The target was a DUF6318 domain-containing protein from Actinomycetota.

Target sequence (residues cited without a prefix): MTETPWPTAVVSAPPSPSPTPTVTPEEELLAQTPENARGEDFASATQFSRFFFAMYPDLFASDGDTQLFEYLTGENCGFCENAVASVAETRELDAYSVGGDVTFPDVLARGGLQDDGYWYVADRFQAAATETFGPDGELLDAALAYSGEVRFRLEYLDDHWRVDEIDLEFDDA

Starting antibody Fv (heavy chain H:, light chain L:, each numbered sequentially): VH: QVQLKQSDAELVKPGASVKISCKASGYIPIFESIHWVKQKPEQGLDWIGYIQLMPGVTKYNEKFKDKVTLTADKSSSTASMHLNSLTSEDSAVYFCKRGPLPSRYWGQGTTLTVSS VL: DILMTQSHKFMSTSVGDRVSITCKASQDVTKSLAWYQQKPGRSPKVLIYSASRRYTGVPDRFTGSGSGTDFTLTISNVQSEDLTDYFCQQLDNDTITFGVGTKLELK

Every structure and effect reported here came from computational modelling of the interface, not from measurement.

The first candidate changed L:threonine 30 to serine in CDR-L1. The starting design had no reliable pose, so the threonine had no assignable contacts. The predicted effect was neutral. Removing a methyl group left the pose uncertain, and the start remained the running best.

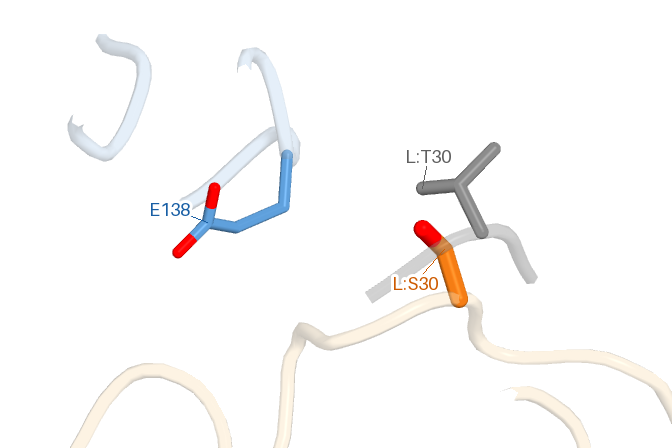
L:threonine 30 to serine near Glu138, with the old side chain gray, the new one orange and target residues blue. Throughout, dashed lines are the polar contacts of just the one model drawn; a bond that most other predictions lack is treated as absent in the text.

In CDR-H3, H:arginine 98, likewise without defined partners, was changed to glutamine. The ranking hardly moved. The uncharged amide made no consistent contact with the target and was not kept.

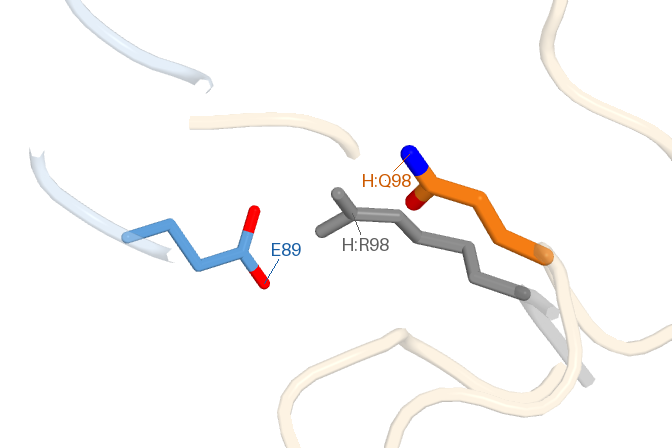
H:arginine 98 to glutamine, shown with Glu89.

The next candidate paired H:proline 102 to valine in CDR-H3 with L:lysine 31 to leucine in CDR-L1, neither original residue having known contacts. It ranked level with the start. The two hydrophobic replacements did not settle the pose and were dropped.

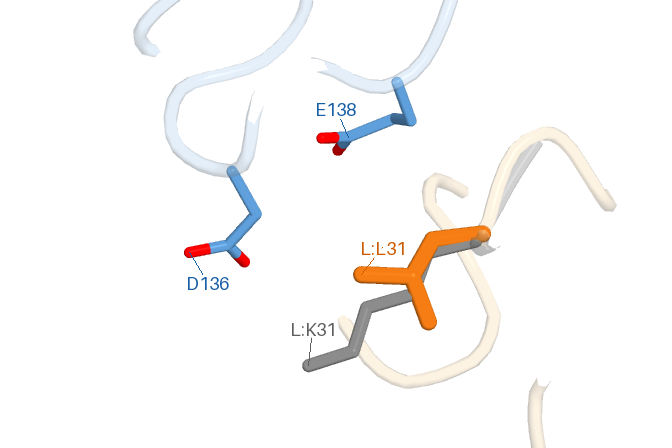
L:lysine 31 to leucine, shown with Asp136 and Glu138.

L:leucine 91 to isoleucine moved a side-chain branch in CDR-L3, where contacts were also undefined. No appreciable effect was predicted. Docking stayed unresolved, and leucine was retained.

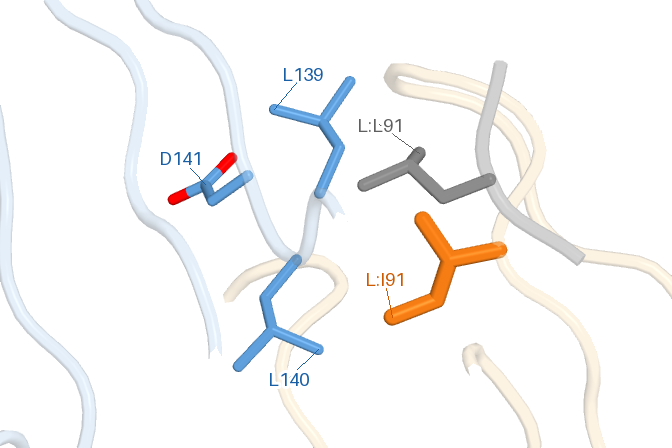
L:leucine 91 to isoleucine, shown with Leu139, Leu140 and Asp141.

H:tyrosine 27 to aspartate in CDR-H1 was combined with L:threonine 56 to tyrosine in CDR-L2, again at sites with no established partners. The pair was predicted to be tolerated, without benefit. With the pose still uncertain, this revealed little about either site, and the start stood.

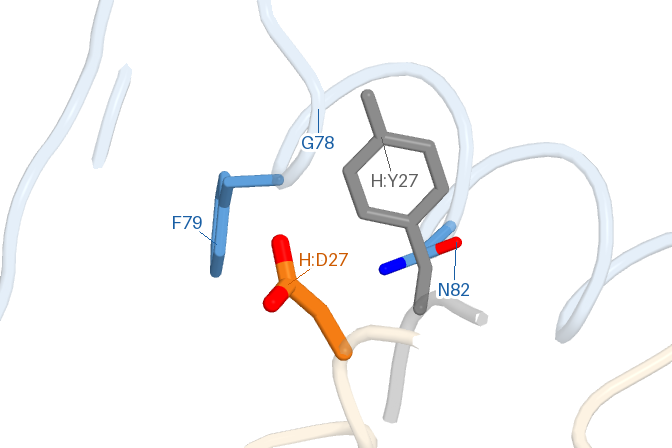
H:tyrosine 27 to aspartate near Gly78, Phe79 and Asn82, with the old binder laid onto the new pose.

Another candidate changed H:proline 100 to glycine in CDR-H3, where the proline had no assignable contacts. It ranked far higher and became the running best. A defined pose emerged, with H:Gly100 lightly touching Leu140 and Asp141. Such slight contact suggested a backbone effect: glycine permits conformations that proline forbids and restores an amide hydrogen, probably letting the loop fit against the target.

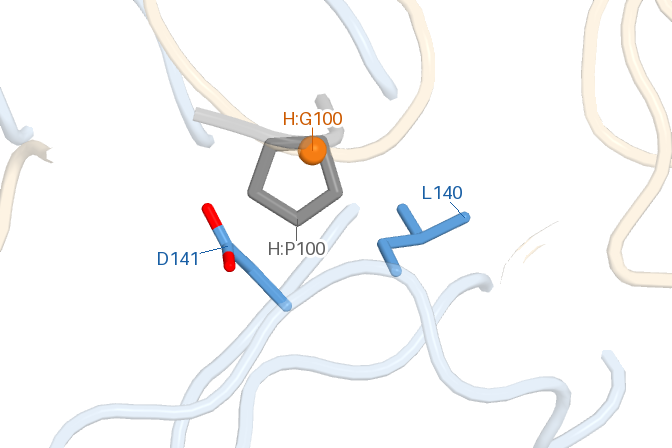
H:proline 100 to glycine, shown with Leu140 and Asp141.

H:tyrosine 27 to tryptophan and H:proline 29 to tyrosine were then made together in CDR-H1. H:Tyr27 had lain against Asn82, Ala85 and Glu89 on a target helix, hydrogen bonding to Glu89, while H:Pro29 grazed Ser86. The predicted effect was negative, and both changes were discarded. H:Trp27 kept only Asn82, and H:Tyr29 found no stable partner. Despite new CDR-H2 contacts with Leu144 and Tyr146, the larger rings apparently fitted the helix poorly, although their effects could not be separated.

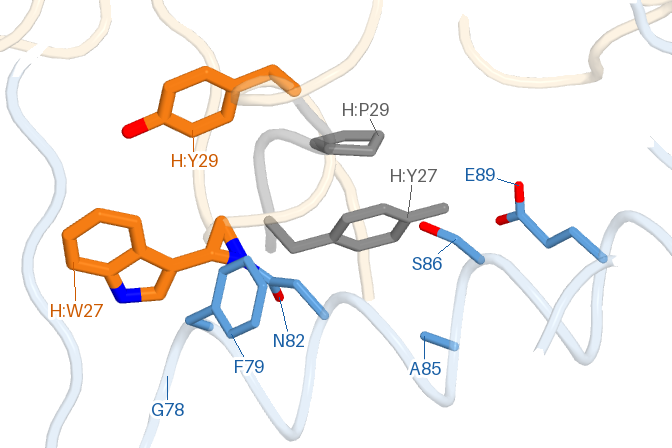
H:tyrosine 27 to tryptophan and H:proline 29 to tyrosine, shown with Asn82, Ala85, Ser86 and Glu89.

L:leucine 91 to tyrosine replaced a side chain now resting on Leu139 and Leu140. This candidate was expected to be a weaker binder and was set aside. The tyrosine retained only Leu140, and the pose shifted, forming some heavy-chain contacts but breaking the H:Tyr27 hydrogen bond to Glu89 and the packing of H:Ile30 on Phe79. The ring was probably too bulky for this aliphatic patch.

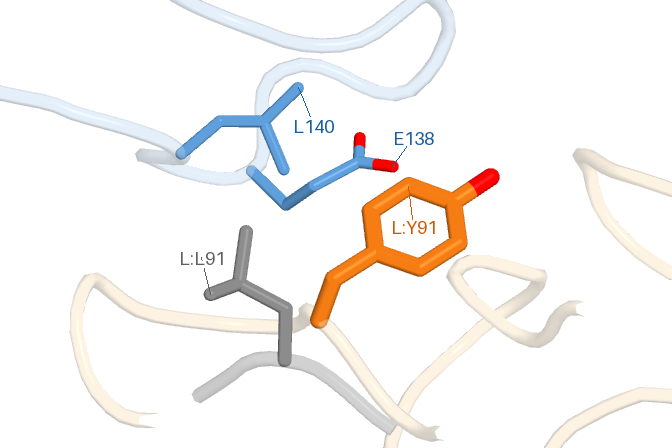
L:leucine 91 to tyrosine near Glu138 and Leu140, with the old binder laid onto the new pose.

Within CDR-H3, H:glycine 100 to valine was paired with H:arginine 104 to tyrosine. The glycine had brushed Leu140 and Asp141, and the arginine had formed salt bridges with Glu89 and Glu92. The pair was predicted to be severely damaging and was not adopted. No reliable pose remained. Crowding by the branched valine, loss of positive charge beside two glutamates, or both could have been responsible.

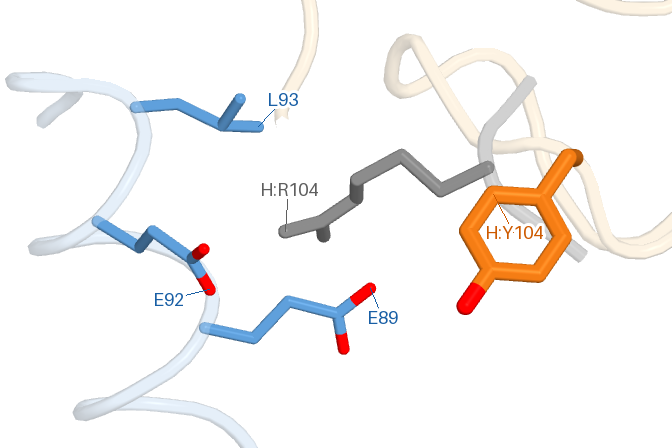
H:arginine 104 to tyrosine, shown with Glu89, Glu92 and Leu93.

The following candidate changed H:proline 29 to aspartate and H:proline 102 to glycine. The first proline had just reached Ser86, and the second had packed against Leu93. The predicted effect was strongly positive, making this the running best. H:Asp29 hydrogen bonded to Ser86, whereas H:Gly102 had no persistent contact. Nearby, H:Ile30 gained packing on Phe53 and a backbone hydrogen bond to Tyr56, H:Phe31 reached Phe60, and H:Glu32 no longer lay near the like-charged Asp141. Freeing both loops from proline may have improved their fit, but neither change could be credited alone.

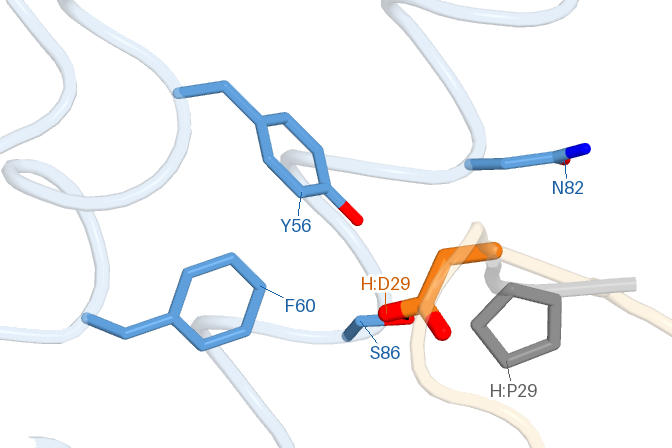
H:proline 29 to aspartate, shown with Tyr56, Phe60, Asn82 and Ser86.

H:glycine 100 to isoleucine was made at a residue whose backbone by then hydrogen bonded to Asp141. The candidate ranked far lower, so glycine stayed. Isoleucine packed against Leu93 and Asp141, but the backbone bond disappeared, as did the salt bridge from H:Arg104 to Glu89. Together with the proline and valine variants, this suggested that the loop needed flexibility and a close approach here more than added hydrophobic surface.

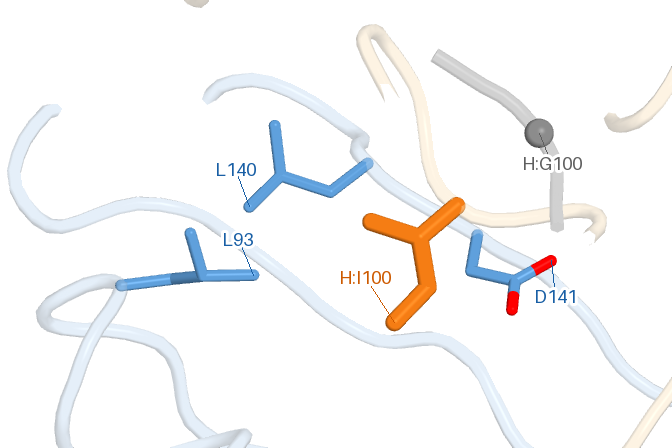
H:glycine 100 to isoleucine, shown with Leu93, Leu140 and Asp141.

H:tyrosine 27 to leucine removed the ring that spanned Asn82, Ala85, Ser86 and Glu89 and the hydroxyl that bonded to Glu89. A much weaker binder was expected, and the change was rejected. Leucine only skimmed Asn82, and H:Ile30 lost its Phe53 and Tyr56 contacts. Tyrosine seemed to supply a combination of reach, flat surface and terminal hydroxyl that neither leucine nor tryptophan matched.

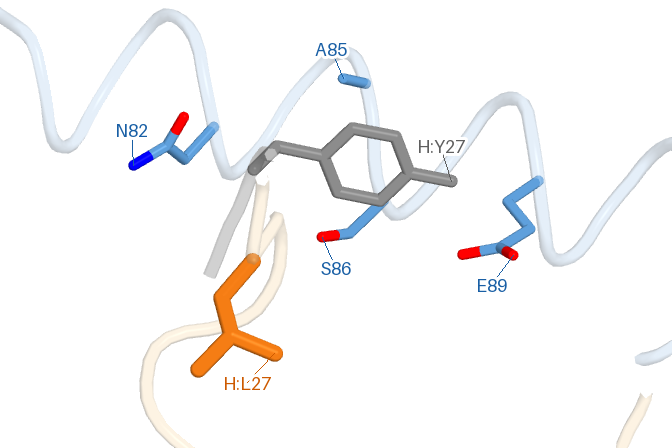
H:tyrosine 27 to leucine, shown with Asn82, Ala85, Ser86 and Glu89.

H:leucine 101 to tyrosine in CDR-H3 accompanied L:aspartate 94 to glutamate in CDR-L3. The leucine had packed on Leu140 and shared a main-chain hydrogen bond with it, while the aspartate lightly touched Leu139, Ala142 and Leu144. The predicted effect was strongly negative, leaving the running best unchanged. H:Tyr101 still met Leu140 but lacked the hydrogen bond, L:Glu94 made no lasting contact, and H:Tyr50 lost Leu144. Either larger side chain may have pushed the binder off this target segment.

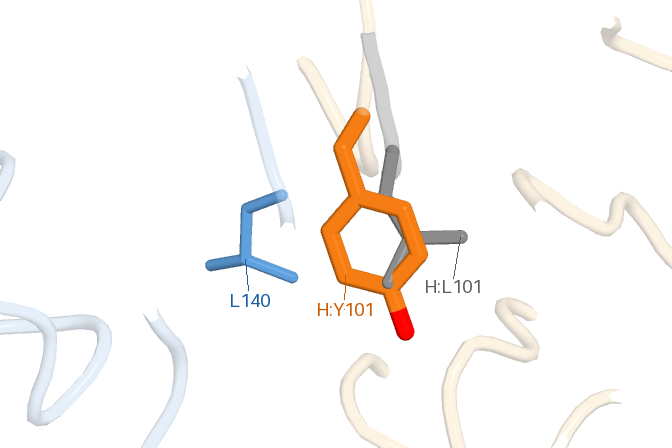
H:leucine 101 to tyrosine near Leu140, with the old binder laid onto the new pose.

A further candidate combined H:tyrosine 105 to arginine in CDR-H3 with L:arginine 53 to leucine in CDR-L2. The tyrosine had made marginal contact with Glu89, and the arginine had formed a salt bridge with target Asp94 while packing on Pro135. It ranked well below the running best and was not kept. H:Arg105 gained a salt bridge to Glu89, but L:Leu53 held only Pro135, and CDR-H1 contacts were rearranged. An extra charge at Glu89, already paired with H:Arg104, may not have compensated for leaving Asp94 without its partner.

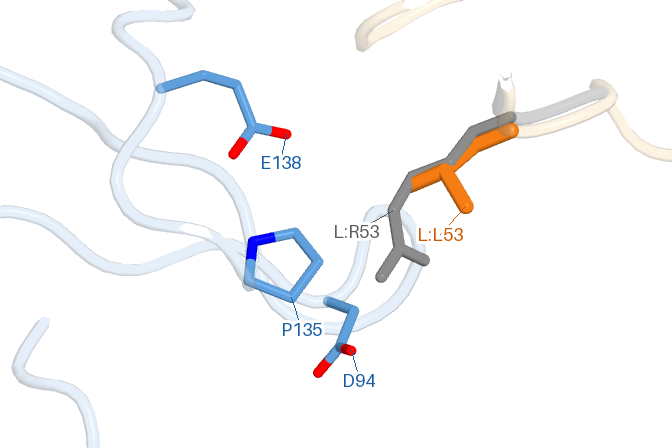
L:arginine 53 to leucine, shown with target Asp94, Pro135 and Glu138.

H:phenylalanine 31 to lysine altered a CDR-H1 residue that contacted Tyr56, Phe60, Thr130 and Ala143. The change was predicted to be advantageous and was carried into the running best. Lysine kept the first three contacts, while H:Asp29 moved its hydrogen bond from Ser86 to Tyr56 and packed against that ring. A flexible, positively charged chain may have suited the aromatic rings and the generally acidic target. Some packing was also lost, so the contacts did not fully explain the gain.

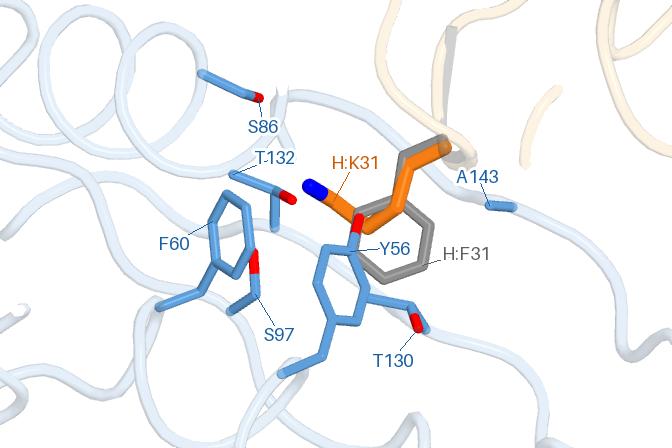
H:phenylalanine 31 to lysine, shown with Tyr56, Phe60, Thr130 and Ala143.

H:serine 33 to proline changed a CDR-H1 residue at the fringe of Asp141. This candidate ranked lower, and serine was retained. Proline only grazed Asp141 and Ala142, while H:Lys31 traded its packing on Tyr56 and Phe60 for a hydrogen bond to Tyr56. The constrained backbone probably repositioned the loop, at a cost that new contacts elsewhere did not recover.

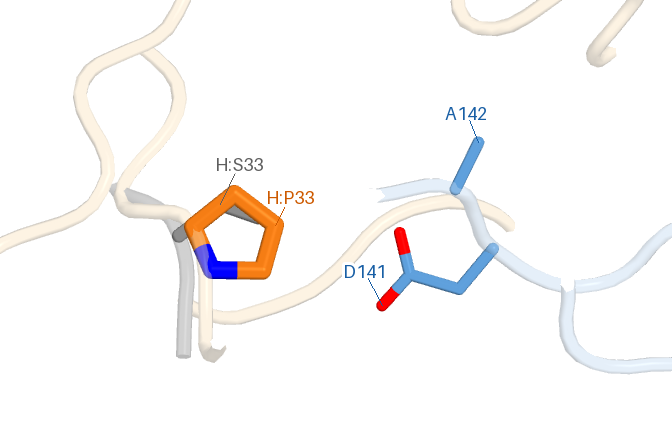
H:serine 33 to proline, shown with Asp141 and Ala142.

The best design overall therefore carried H:proline 29 to aspartate, H:phenylalanine 31 to lysine, H:proline 100 to glycine and H:proline 102 to glycine. It ranked far above the start and had a confidently predicted interface.

Final sequence: VH: QVQLKQSDAELVKPGASVKISCKASGYIDIKESIHWVKQKPEQGLDWIGYIQLMPGVTKYNEKFKDKVTLTADKSSSTASMHLNSLTSEDSAVYFCKRGGLGSRYWGQGTTLTVSS VL: DILMTQSHKFMSTSVGDRVSITCKASQDVTKSLAWYQQKPGRSPKVLIYSASRRYTGVPDRFTGSGSGTDFTLTISNVQSEDLTDYFCQQLDNDTITFGVGTKLELK

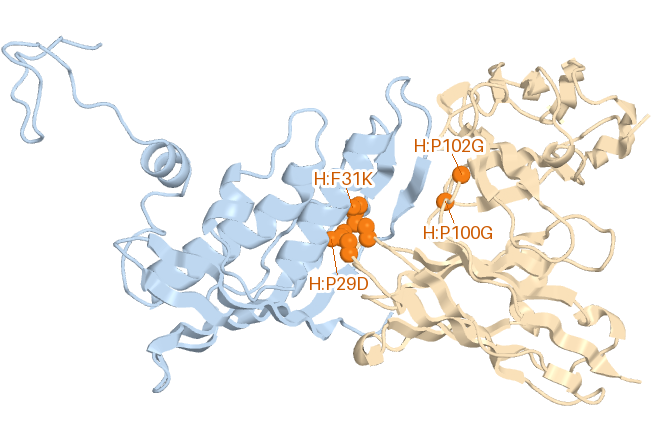
The final complex, with the target pale blue, the binder pale orange and side chains differing from the start as orange spheres.

The predictions favored a flexible CDR-H3 lying close to the target, with H:Gly100 and H:Leu101 making backbone hydrogen bonds to Asp141 and Leu140. In CDR-H1 they favored tyrosine at H:27 along the Asn82 to Glu89 helix, a small polar side chain such as aspartate at H:29, and lysine at H:31 against Tyr56 and Phe60. Leucine at L:91 suited Leu139 and Leu140.

Acidic target residues were met by positive charges: H:Arg98 and H:Arg104 at Glu89, H:Arg104 at Glu92, L:Arg53 at Asp94 and L:Lys31 at Asp136. Hydrophobic packing came from H:Ile30 on Phe79, Tyr146 and Leu168, CDR-H2 on Leu144 and Phe170, and L:Tyr49 and L:Tyr55 on Leu93. None of these charged or hydrophobic contacts was tested alone in a defined pose.

The predictions disfavored proline or branched side chains at H:100, leucine at H:27, proline at H:33 and tyrosine at L:91. Less certainly, because the changes came in pairs, they also disfavored larger rings at H:27, H:29 and H:101, and removal of the arginines at H:104 and L:53.